# Designing a minibinder against Chlamydia TsaE

The target is the tRNA threonylcarbamoyladenosine biosynthesis protein TsaE from Chlamydia.

Target sequence: MGRYRRVTHSCEETIDLATRVGRDLTLGMVVLLSGDYGSGKTEFVRGIVQGFLGEAAVDQVASPSFALLHVYEAGGRRVCHYDLYRLETMDIKNGADLFQDAEEEDLICVEWPEAVNLLPQFRKSVCVQMRSLTDAQREVSIGVTDSCDLSFFMEND

Starting binder: MDIDELIDLLKEAAEKKDLDYMYVVLFNLFIELDESYSEEEAKKYVKLIKKIADKGGFELDVEVIPEDENYFDLDWSIRRKKQ

Every structure and outcome here is computed, and none comes from a binding experiment.

## Trial 1: Y23S+L74M

How does the starting binder, the first parent, respond to Y23S+L74M?

Prediction: The variant ranks worse. In the parent, Y23 on helix 2 lies against the target's C127 and G143–T145, while L74 hydrogen-bonds through its backbone to target R3. The variant cannot be placed reliably, perhaps because serine leaves the ring's site empty.

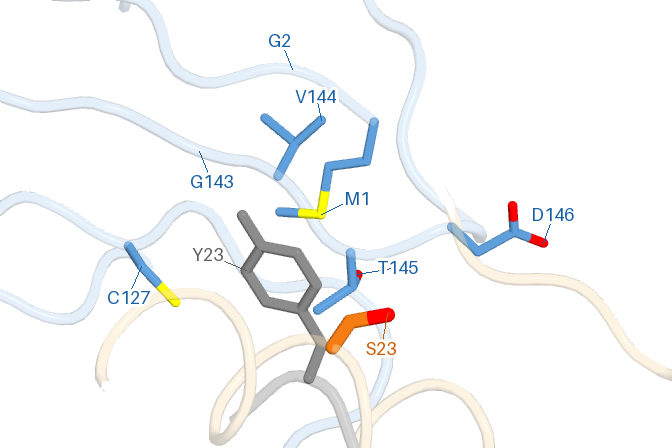
Y23S near target C127 and G143–T145, with old side chains gray, new ones orange and target residues blue. Each close-up shows one of several predicted models, with close polar atoms joined by dashes; some don't hold up in repeat predictions, and the text doesn't count them.

## Trial 2: F27W+D75E

What follows from two longer side chains?

Prediction: The pair is advantageous and becomes the parent. On helix 2, W27 keeps the phenylalanine's contacts with target C127 and V128, trading S34 and Q129 for R3 and S141–G143. On strand 2, E75 forms a salt bridge to target R5, where D75 only grazed R3. Either gain may offset a lost backbone bond between binder I78 and target M1.

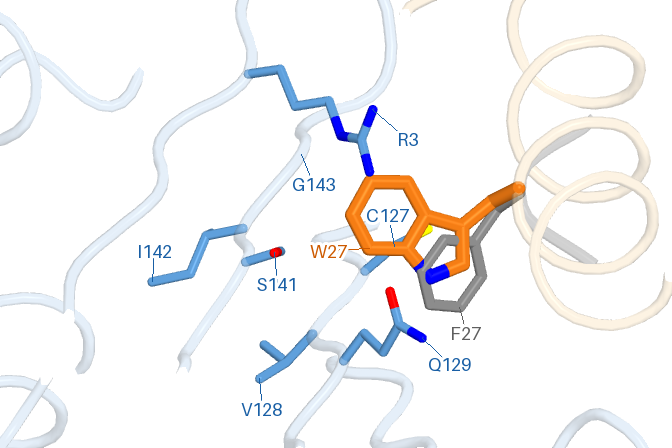
F27W beside target R3, C127–Q129 and S141–G143.

## Trial 3: Y23N+E75K

What happens with asparagine at 23 and lysine at 75?

Prediction: This design ranks far worse, and its binding position is uncertain. Asparagine removes the ring covering target C127 and G143–T145. Lysine puts a positive charge where E75 paired with target R5, so both edits are plausible causes.

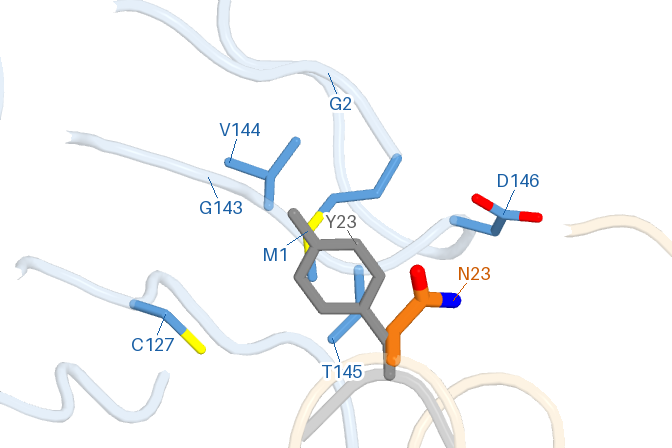
Y23N near target C127 and G143–T145.

## Trial 4: Y21K+I31N

How do these polar edits on helix 2 fare?

Prediction: They are damaging. K21 hydrogen-bonds to the target's V116 backbone, where Y21 only brushed Q121. N31 keeps the isoleucine's contact with target Q129 and adds a hydrogen bond. However, binder L19 loses target D146, and binder D20 loses its bonds to the D146 and S147 backbone, which may outweigh the gains.

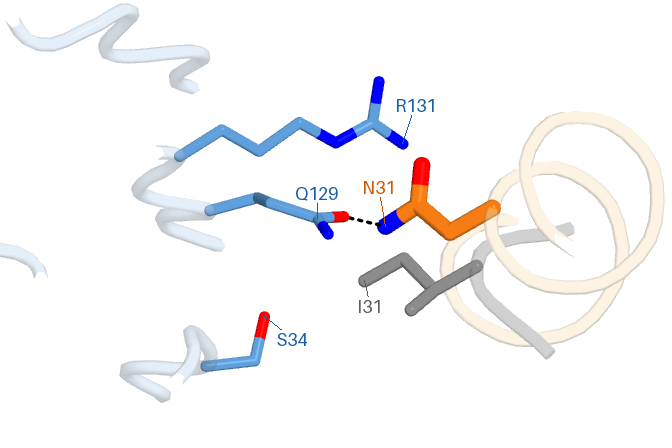
I31N near target S34, Q129 and R131.

## Trial 5: D20L+I31L+L74F

What do two leucines and a phenylalanine bring?

Prediction: The variant ranks far worse and has no dependable placement. Leucine's side chain cannot reproduce the hydrogen bonds from D20 to target D146 and S147. The other edits alter positions that met target Q129 and R3, so the cause remains open.

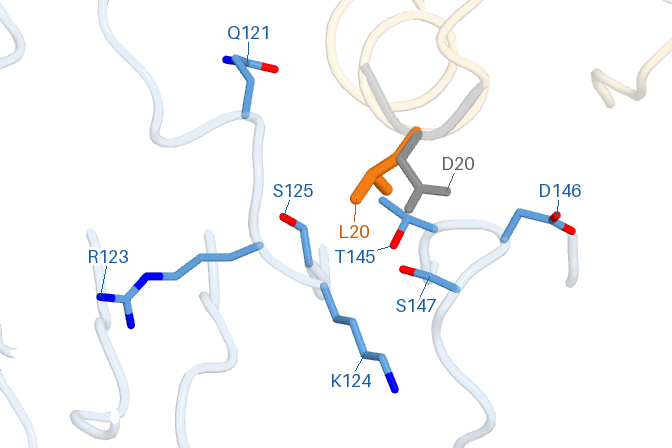
D20L near target T145–S147, with the variant laid onto the parent's pose.

## Trial 6: M1Q+W27Y+L74F

What is the effect of editing binder positions 1, 27 and 74?

Prediction: The combination is very damaging, leaving the complex poorly defined. Binder M1 lay along target A115–N117, W27 spanned the strands carrying C127 and G143, and L74 bonded to R3. Glutamine and tyrosine may cover the first two patches less well.

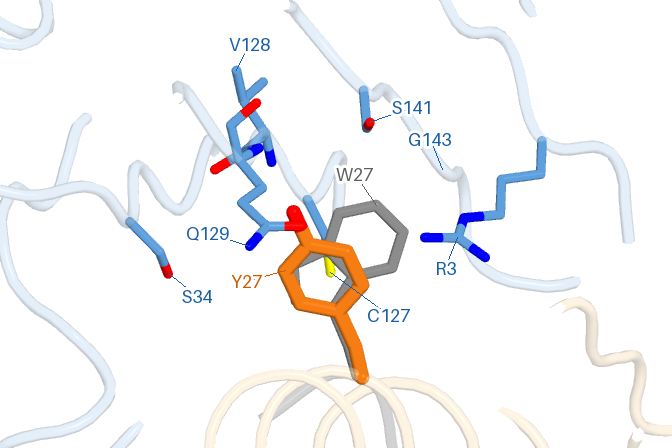
W27Y near target C127–Q129, S141 and G143, with the variant laid onto the parent's pose.

## Trial 7: W27Y+D73Y

How do tyrosines at 27 and 73 compare with the parent?

Prediction: They rank far worse, again without a trustworthy pose. Y73 gives up the charge that paired D73 with target R5. At 27, both phenylalanine and tryptophan sit against the target's strands, so tyrosine's hydroxyl may be the problem, though W27Y is never tested alone.

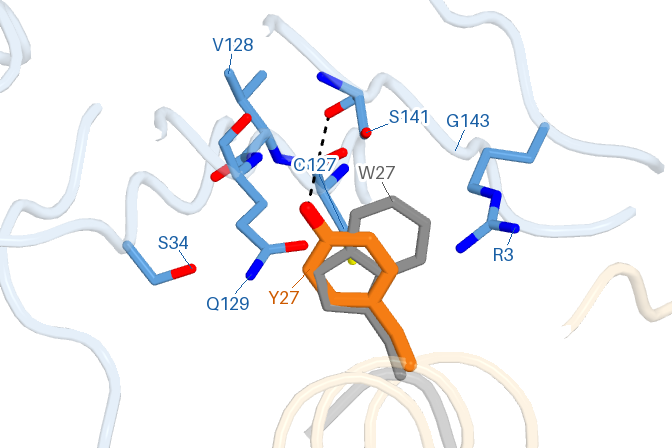
W27Y near target R3, C127–Q129 and G143.

## Trial 8: Y23F+N28M+I78V

What comes of these three nonpolar replacements?

Prediction: The design ranks better and takes over as parent. F23 still covers target C127 and G143–T145 without a hydroxyl. N28 only skimmed target S34 and P113, whereas M28 settles against L32, P113 and L119. Binder M1, L9 and Y21 also reach L119, while V78 loses a faint touch on target M1. The added hydrophobic contact is a likely contributor.

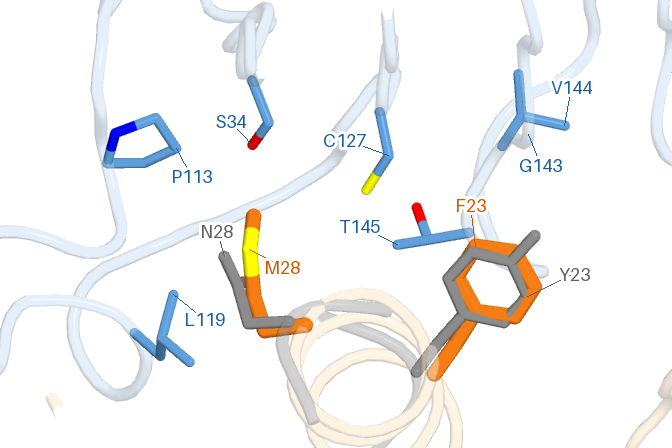
Y23F and N28M with target P113, L119, C127 and G143–T145.

## Trial 9: M28P+D34E+L74Y

How does the new parent take these edits?

Prediction: They are damaging. P28 gives up the methionine's contacts and may distort helix 2. E34 loses the salt bridge from D34 to target R131, and binder M1 and L9 leave target L119. A backbone bond from Y74 to target R3 apparently does not compensate.

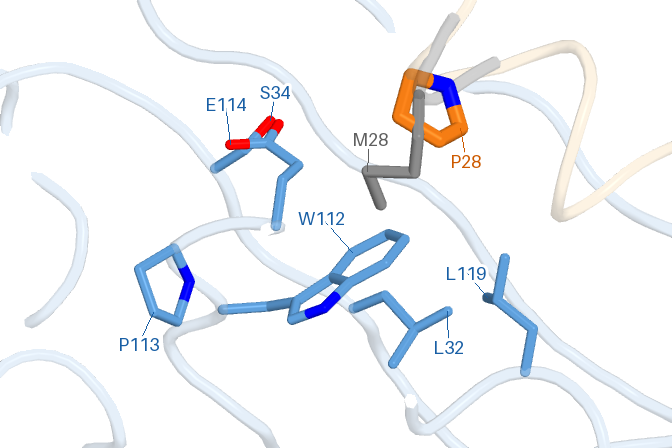
M28P near target L32, P113 and L119.

## Trial 10: D20E+M22F

What do glutamate at 20 and phenylalanine at 22 do?

Prediction: This pair ranks better and is carried forward. E20 rests against target K124 and T145, hydrogen-bonding to T145 instead of D146 and S147. Neither residue at 22 makes lasting target contact. Binder M1 gains target A115 but loses E114 and L119, L6 gains V116, and L9 swaps L119 for V116. These mixed changes do not clearly explain the result.

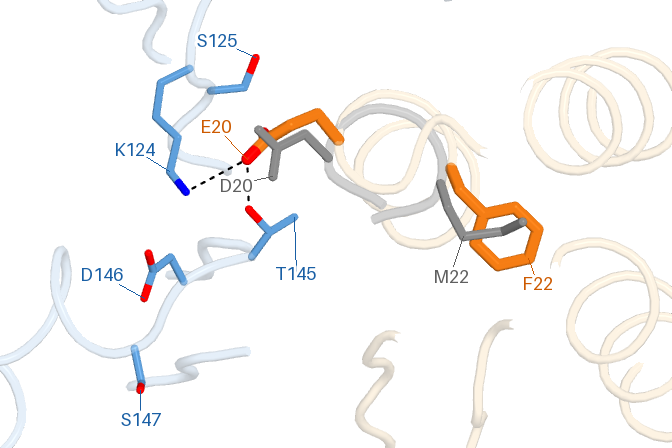
D20E and M22F, with target K124 and T145–S147.

## Trial 11: M1F+W76A

What if position 1 gains a ring and 76 loses one?

Prediction: The result ranks far worse. F1 bonds to target E114 through the backbone and keeps N117, but loses the methionine's hold on A115 and V116. A76 gives up the tryptophan's contact with target R3. Binder L6 and L9 also leave V116, and E75 loses R5, suggesting disruption at both patches.

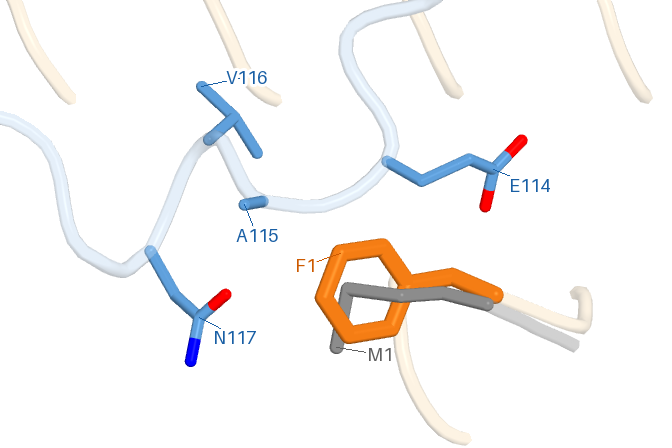
M1F beside target E114–N117.

## Trial 12: L19Y+F23Y+E75A

How do two tyrosines and an alanine fare?

Prediction: They are strongly damaging. Y19 newly reaches target T145 and D146, and Y23 adds a bond to the V144 backbone. A75, however, loses the salt bridges to target R3 and R5, while binder M1 and L6 slip off A115 and V116. Since earlier parents carried Y23, the missing charge is the likelier cause.

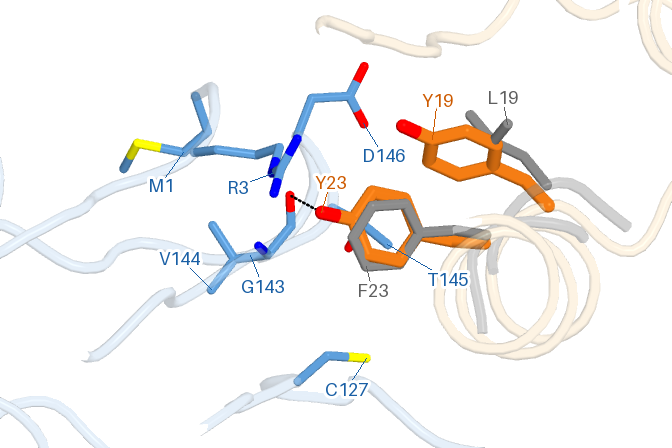
F23Y and L19Y near target C127 and G143–D146.

## Trial 13: M1R+Y21T

What happens with arginine at 1 and threonine at 21?

Prediction: The variant ranks worse. Binder R1 lies against target E114, abandoning the methionine's site on A115–N117. T21 loses the tyrosine's light contacts with target V116, N117 and Q121. Reduced coverage around V116 may be responsible.

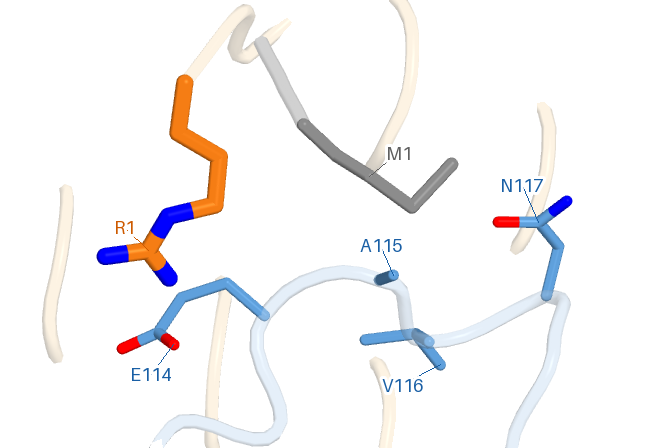
M1R beside target E114–N117.

## Trial 14: L6Y+M28R

What do bulkier residues at 6 and 28 achieve?

Prediction: The edits prove very damaging. R28 gains a salt bridge to target E114 and a bond to the P113 backbone, but loses L32 and V116. On helix 1, Y6 leaves V116 too, as do binder M1 and L9. The new polar links seem a poor exchange for this hydrophobic cluster.

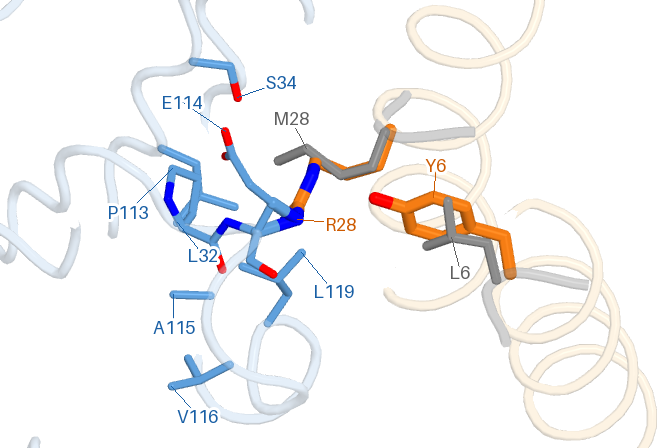
M28R and L6Y near target L32 and P113–V116.

## Trial 15: L6N+I31S

How do small polar residues serve at 6 and 31?

Prediction: They rank far worse. N6 only grazes target V116, which leucine covered. S31 and binder E35 gain hydrogen bonds to target Q129, but binder M1 loses V116 and N117, and F23 loses C127. Weakened nonpolar packing is again a plausible cause.

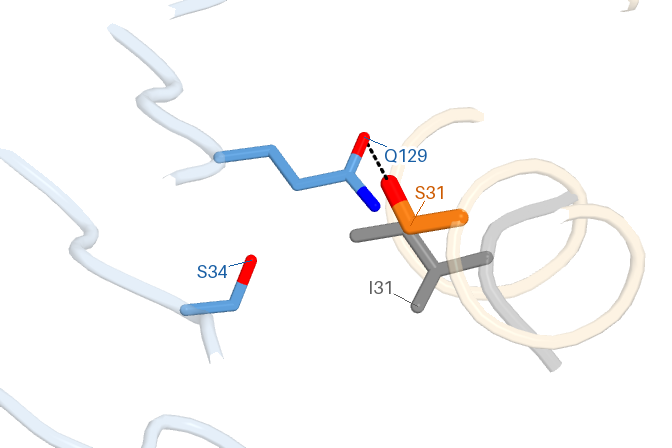
I31S near target S34 and Q129.

## Trial 16: E20D+F23I+D73S

What follows from shrinking these three side chains?

Prediction: The design ranks far worse, and the binder shifts. D20 regains its bonds to target D146 and S147, but I23 loses the ring's contacts with C127, G143 and V144. S73 drops the salt bridge to target R5, and binder L6 and L9 leave V116. These losses probably outweigh the gains.

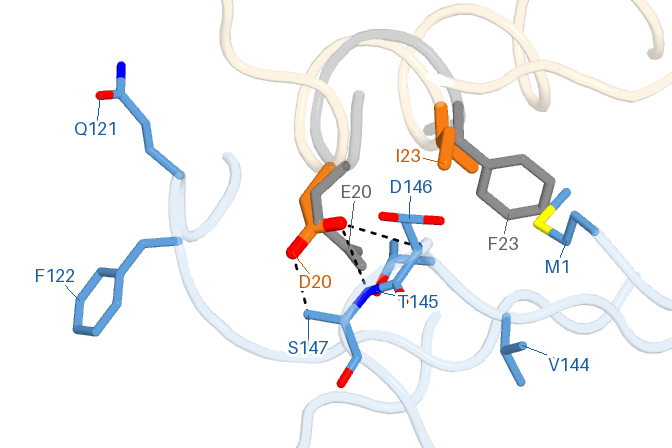
F23I and E20D near target V144–S147.

## The final design

The best design comes from trial 10 and carries D20E+M22F+Y23F+F27W+N28M+D75E+I78V. It ranks far better than the start, and its interface is modelled with confidence.

Final binder: MDIDELIDLLKEAAEKKDLEYFFVVLWMLFIELDESYSEEEAKKYVKLIKKIADKGGFELDVEVIPEDENYFDLEWSVRRKKQ

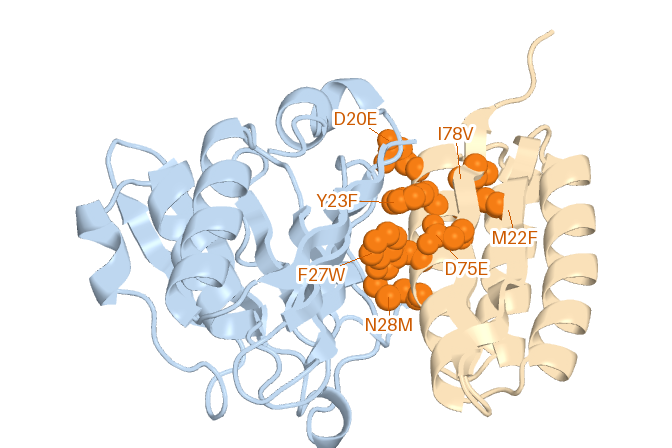
The final complex, with the target pale blue, the binder pale orange and side chains that differ from the start as orange spheres.

## What this target wants

Every trial combines edits, so preferences at single positions are inferences. The predictions favor aromatic rings on helix 2, with F23 over target C127 and G143–T145, and W27 across C127–Q129 and S141–G143. They also favor nonpolar, non-aromatic side chains at binder M1, L6, L9 and M28 around target V116, with V24 against target L32 and I31 against Q129.

At the edges, the predictions favor acidic residues, with binder E20 hydrogen-bonding to target T145, D73 pairing with R5, and E75 pairing with R3 and R5. Binder W76 adds contact with R3.

They disfavor losing the ring at 23, tyrosine at 27, proline or arginine at 28, and removing the negative charge at 73 or 75. New hydrogen bonds and salt bridges tend not to pay when hydrophobic contact is lost with them.